User: How can a small protein grip a site where the exposed edge of a beta strand offers backbone hydrogen bonds amid a mix of greasy and charged side chains? That is the problem posed by this acylphosphatase from Hydrogenothermaceae, and I have a 72-residue minibinder to consider against it.

Target sequence: MQLHIIFAGRVQGVGFRKFVKKVANQMNVRGFVRNLPDGTVEVLAEADEETLKNFFQAIENGPPLASVNGIRYEFLEKEGGFDEFKIEY

Starting binder: MVTLELVTRGGRTFYEIRASYPGSRAHYTIRTPSKAAAQRIFDRLSRNEVAPDADAIALEEDEADAARRRRQ

Folding the sequences together gives this model.
Amino acid sequence: MQLHIIFAGRVQGVGFRKFVKKVANQMNVRGFVRNLPDGTVEVLAEADEETLKNFFQAIENGPPLASVNGIRYEFLEKEGGFDEFKIEY
Amino acid sequence: MVTLELVTRGGRTFYEIRASYPGSRAHYTIRTPSKAAAQRIFDRLSRNEVAPDADAIALEEDEADAARRRRQ
């Protein structure tokens, strides 16, 4: 299963991508995180559903310097896209 | 379905609007310390009969500039 998330707020330049990758590695979540040109952060996570729910809770507020003011997320019934979690540029 | 709650988390108090719509698997959360902004966002999202694309995030950009860049 995949979880697609867009984070909005003070989310770039605050260590958000490193924070997400660290949590993903701790929880064995696959996928990517990247900054988008509009100032948001995009995460695509792949794991079983319970892992994805726990992963979302762990990252939804961001690292200490971030201020997450908006979130859009969607669960997708799709698998097999990733074998690691990476920061994309 | 659209909800509006006053939330205290980690010593911070803010309004949290959550929205989801029939026929869409997308979920939206918007947070603001402003009651007036929260009410406006709640009212606008409640008028929608289908999931807004970037509009829910764009509502939040009236309170913080960064989120407006995502409505493309």

Reply: The binder has to make up for the water it displaces from polar groups while fitting the nonpolar ones. All structures and outcomes here are computed, and none comes from a binding measurement.

In the starting model, the binder's third strand runs along that edge, with H27, T29 and R31 making backbone hydrogen bonds to target Y73, I71 and N69, respectively. Binder Y28 and I57 rest against target R72, and R25, in a binder loop, reaches target E74, F75 and E77. Each trial makes substitutions in the binder and is compared with the baseline, meaning the best design so far.

User: If we introduce E60→D and R70→M, should we expect the binder to improve?

Reply: No, expect no meaningful change. Both positions lie in the binder's second helix, and neither keeps a steady contact with the target before or after. Shortening one acid and removing a positive charge there seem to matter little, and the starting design remains the baseline.

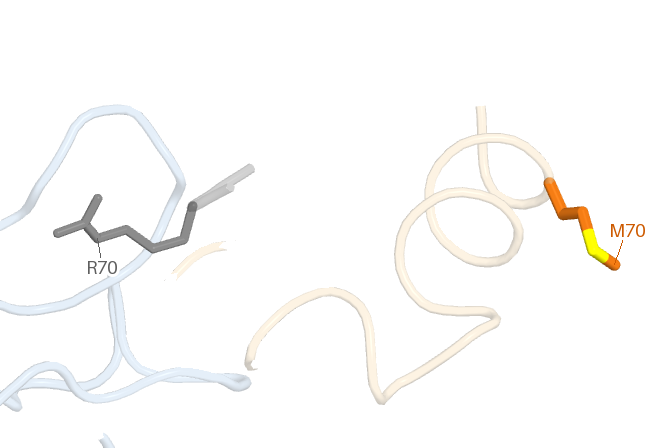
Binder R70→M, with the old binder laid onto the new pose and no target residue near enough to draw; close-ups show old side chains in gray, new ones in orange and target residues in blue. Each close-up shows one of several predicted models, with close polar atoms joined by dashes; the text follows the consensus of the predictions, so the two can differ.

User: H27→Q: keep or toss, binding-wise?

Reply: Either, since predicted binding is about the same. Histidine and glutamine both lie against target Y73 and make the same backbone hydrogen bond to it, a bond that needs no particular side chain. The baseline retains H27.

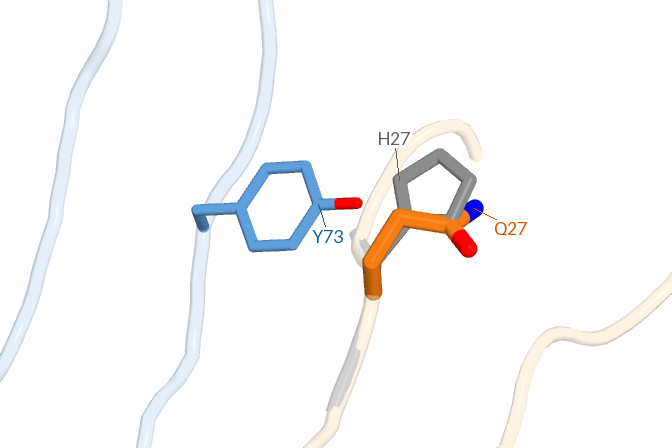
Binder H27→Q beside target Y73.

User: In short, what is the expected effect of D55→L on binding?

Reply: It is expected to enhance binding greatly. The aspartate, in the binder's second helix, has no stable target contact, whereas leucine settles against target I6, G70, I71 and R72. The pose shifts, and binder A26 now touches target R72 too.

The likely reason is that this patch offers largely nonpolar surface, including the hydrocarbon stem of the arginine. Leucine can cover it, while aspartate would be costly to pull out of water. L55 joins the baseline.

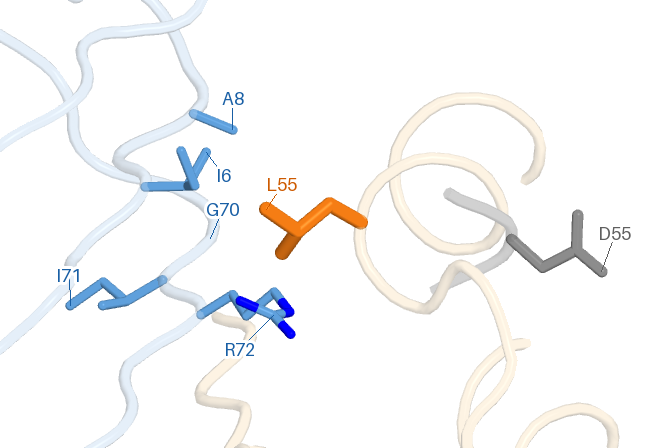
Binder D55→L with target I6, A8, G70, I71 and R72, the old binder laid onto the new pose.

User: Does H27→N leave the target bound more firmly than the baseline does?

Reply: No, about as firmly, by prediction. Asparagine preserves both the backbone bond and the packing with target Y73. Nearby, binder T29 picks up contact with target I71, without evident benefit. The substitution is not carried forward.

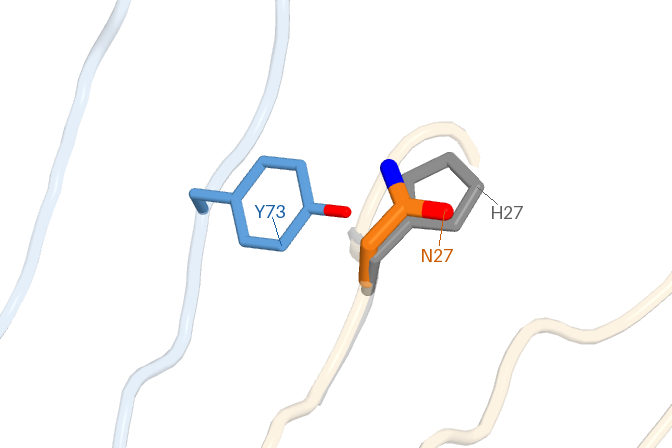
Binder H27→N next to target Y73.

User: Should we expect an improvement from R25→V together with L55→A?

Reply: No, expect a large decline. Valine in the binder loop still touches target E74 but loses the arginine's hydrogen bond to the backbone of target F75. Alanine gives up the leucine's contacts with target I6, G70, I71 and R72. Binder A26 also parts from target R72, and a new salt bridge from binder D53 to that arginine does not rescue the design.

Uncovering the nonpolar patch is a plausible cause, although this trial cannot divide the blame between the substitutions. The baseline stands.

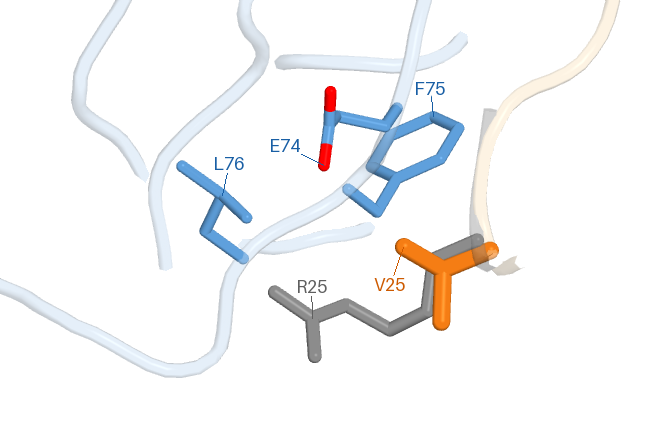
Binder R25→V with target E74, F75 and L76.

User: Y28→L: keep or toss?

Reply: Toss; predicted binding is far worse. On the binder's third strand, tyrosine both lies against target R72 and hydrogen-bonds to it. Leucine still touches the arginine but makes no such bond. Binder A26 also loses contact with target R72, as does binder L55 with target I71.

A flat aromatic ring may suit arginine's flat, charged tip better than a branched aliphatic group does, and may help position the neighbouring contacts. Y28 stays in the baseline.

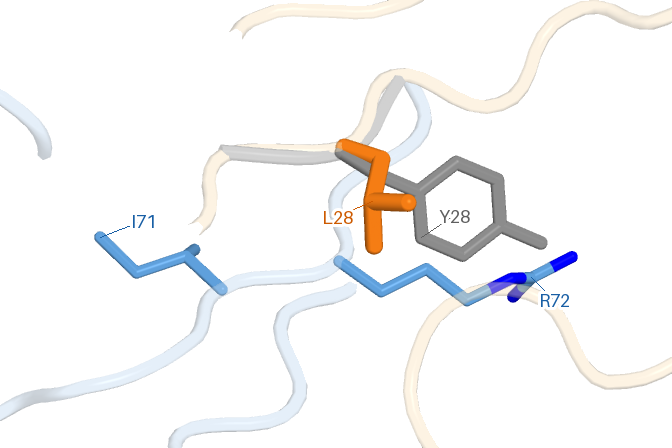
Binder Y28→L with target I71 and R72.

User: Briefly, what effect should Y28→W plus T29→I have?

Reply: They are expected to enhance binding. Tryptophan stays against target R72, though without the tyrosine's hydrogen bond. Isoleucine retains the threonine's backbone bond to target I71 and adds side-chain packing with target F56, I71 and Y73.

Isoleucine suits a strand and replaces a hydroxyl with hydrocarbon, which plausibly fits those greasy neighbours. Neither substitution can be credited alone, but the hydrogen bond from position 28 appears dispensable in this combination. Both enter the baseline.

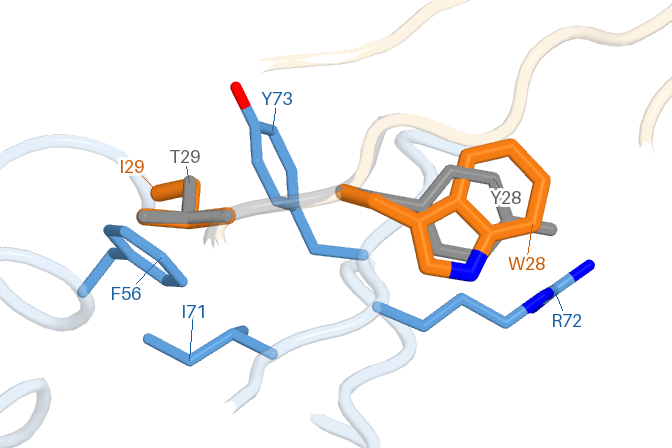
Binder Y28→W and T29→I among target F56, I71, R72 and Y73.

User: Is the target held more firmly with A26→H?

Reply: No, the predicted hold is much the same. Alanine in this binder loop touches target R72. Histidine does so too, and also reaches target E74 and hydrogen-bonds to it. The new bond may only repay the cost of displacing water, so an added contact need not be a gain. The baseline keeps A26.

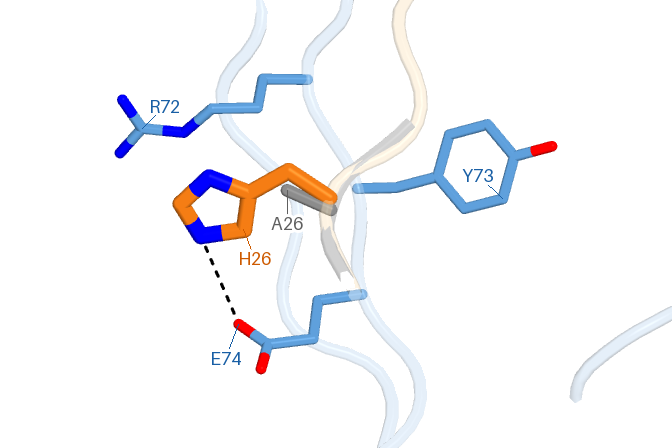
Binder A26→H near target R72, Y73 and E74.

User: If we introduce A26→L and R31→A, should the binder improve?

Reply: No, expect no meaningful change. Leucine adds target E74 to the existing contact with target R72. Alanine at 31 loses a salt bridge to target E60 and a hydrogen bond to target N61, but keeps the backbone bond to target N69. Elsewhere, binder R25 gains a salt bridge with target E74, and binder L55 slips off target I6.

Gains and losses might cancel, or each might be minor. Neither substitution is adopted.

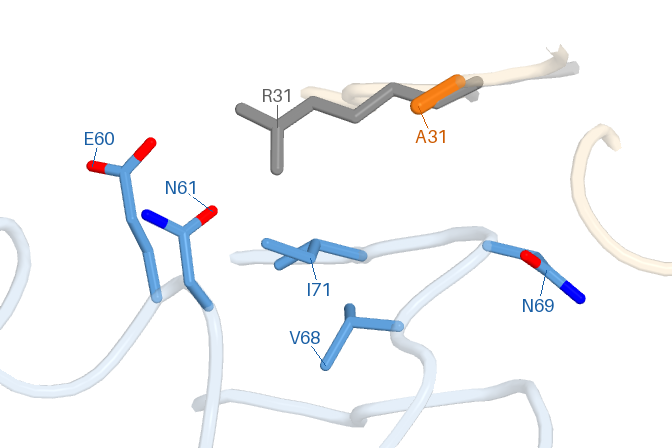
Binder R31→A with target E60, N61, V68, N69 and I71.

User: Keep or toss L55→E?

Reply: Toss; modelled binding worsens sharply. Glutamate forfeits the leucine's packing against target I6, G70, I71 and R72, and puts a negative charge near target D38. A salt bridge appears between binder R18 and target E60 but does not compensate.

Lost nonpolar cover and charge repulsion probably both contribute, which fits the poorer showing of the designs with aspartate or alanine here. The baseline keeps L55.

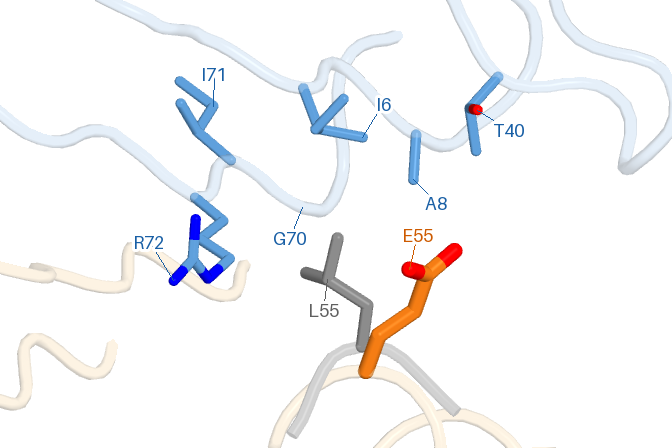
Binder L55→E with target I6, A8, T40, G70, I71 and R72.

User: What is the short answer on D62→M?

Reply: It is expected to enhance binding. Aspartate at this position in the binder's second helix makes no lasting target contact, while methionine reaches target N69. Its longer, flexible, uncharged side chain probably lets the helix lean on a residue already paired with the binder's strand. M62 is carried forward.

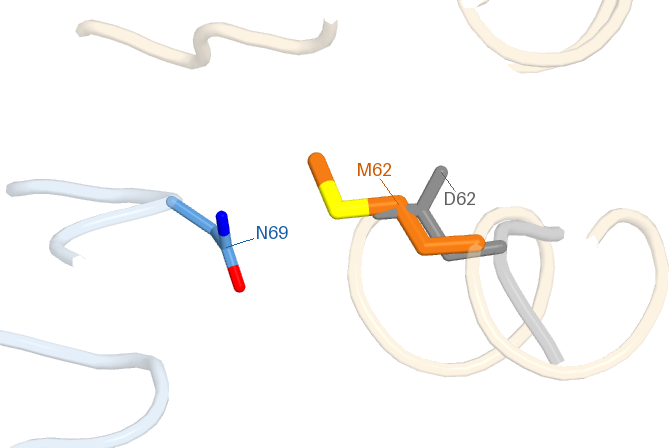
Binder D62→M beside target N69.

User: Do H27→Q and L59→R together leave the target bound more firmly?

Reply: Yes, more firmly, according to the prediction. Glutamine reproduces the histidine's contacts with target Y73. In the binder's second helix, L59 has no steady partner on the target, but arginine extends to hydrogen-bond with the backbone of target D38.

Because H27→Q alone makes little difference in the starting design, the arginine is the likelier source of the gain, presumably through its reach and its hydrogen-bond donors. Both substitutions join the baseline.

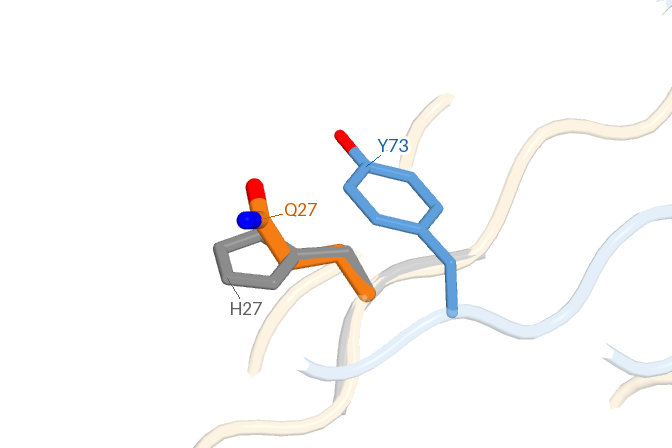
Binder H27→Q with target Y73.

User: Should we expect R31→S to improve the binder?

Reply: No, expect essentially the same result. Serine maintains the backbone bond to target N69 while dropping the salt bridge to target E60 and the hydrogen bond to target N61. With no second substitution to mask the effect, those side-chain links appear to be worth little, perhaps because water competes for them. The baseline is unchanged.

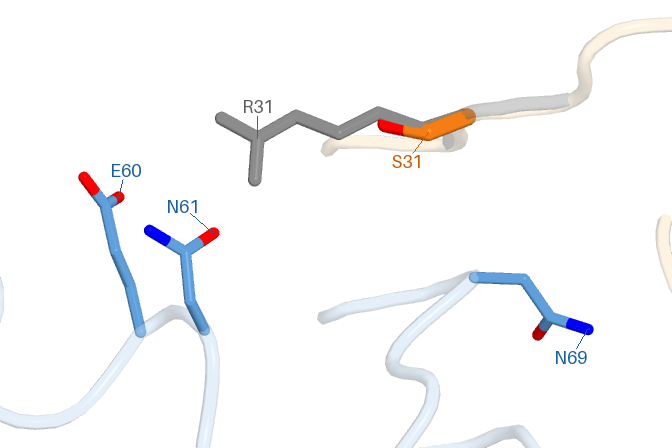
Binder R31→S near target E60, N61 and N69.

User: W28→Y with M62→D: keep or toss?

Reply: Toss; binding is predicted to worsen. Tyrosine remains against target R72 and restores the hydrogen bond to it, while aspartate only grazes target N69, where methionine fits against it.

The decline is consistent with undoing the gain from D62→M, but it does not settle whether tyrosine or tryptophan is preferable at 28. W28 and M62 both stay.

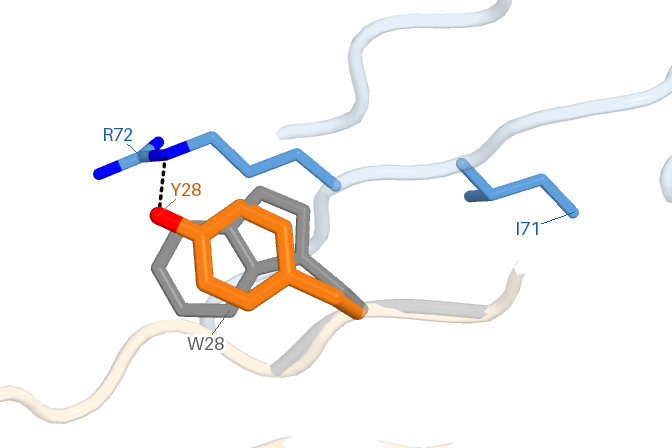
Binder W28→Y with target I71 and R72.

User: What should R31→E do to binding?

Reply: It is expected to have no appreciable effect. The backbone bond to target N69 survives, and the side-chain links to target E60 and N61 disappear. Even reversing the charge is tolerated, which strengthens the inference that this position contributes mainly through its backbone. The baseline retains R31.

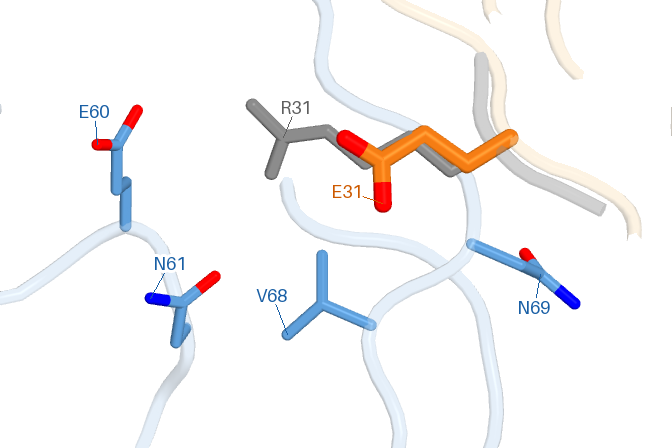
Binder R31→E with target E60, N61, V68 and N69.

User: Does Q27→V give a firmer hold than the baseline?

Reply: No, the modelled hold is about equal. Valine makes the same backbone bond to target Y73 and lies against it as glutamine does. Polar and nonpolar side chains both seem to serve while the strands stay paired. Q27 remains.

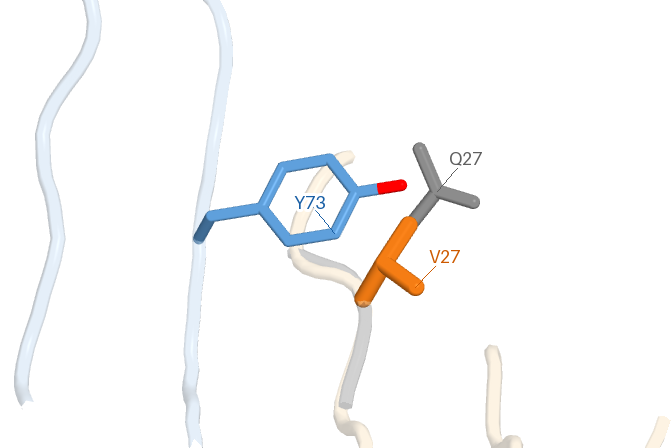
Binder Q27→V beside target Y73.

User: Which design is best overall, and what does this target want from a binder?

Reply: The best carries H27→Q, Y28→W, T29→I, D55→L, L59→R and D62→M. It is predicted to bind far better than the start, and its interface is modelled with confidence.

Final binder: MVTLELVTRGGRTFYEIRASYPGSRAQWIIRTPSKAAAQRIFDRLSRNEVAPDALAIAREEMEADAARRRRQ

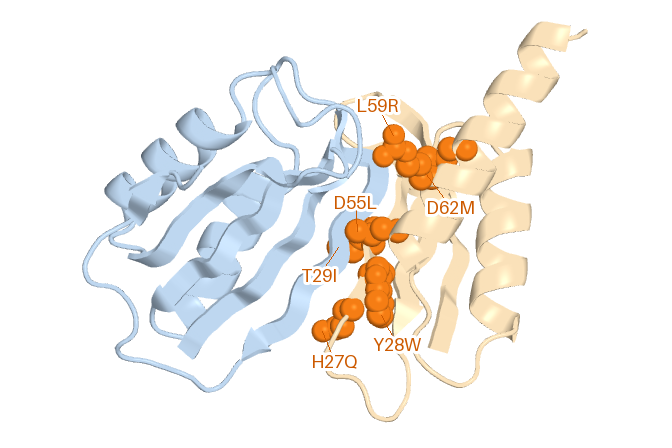
The whole final complex, with the target in pale blue, the binder in pale orange and the side chains that differ from the start as orange spheres.

The predictions favor a binder strand that pairs with target Y73, I71 and N69 through the backbones of positions 27, 29 and 31. Side-chain identity matters little at 27 and 31 among those tried, and extra contacts from loop position 26 bring no clear gain. The favored strand has an aromatic residue at 28 against target R72 and isoleucine at 29 against target F56 and Y73, though W28 and I29 show their benefit only as a pair.

From the binder's second helix, the predictions favor leucine at 55 to cover target I6, G70, I71 and R72, methionine at 62 against target N69, and probably arginine at 59 to reach the backbone of target D38. They argue against leucine at 28, aspartate at 62, and an acidic side chain at 55, where a very small one is probably a poor choice too.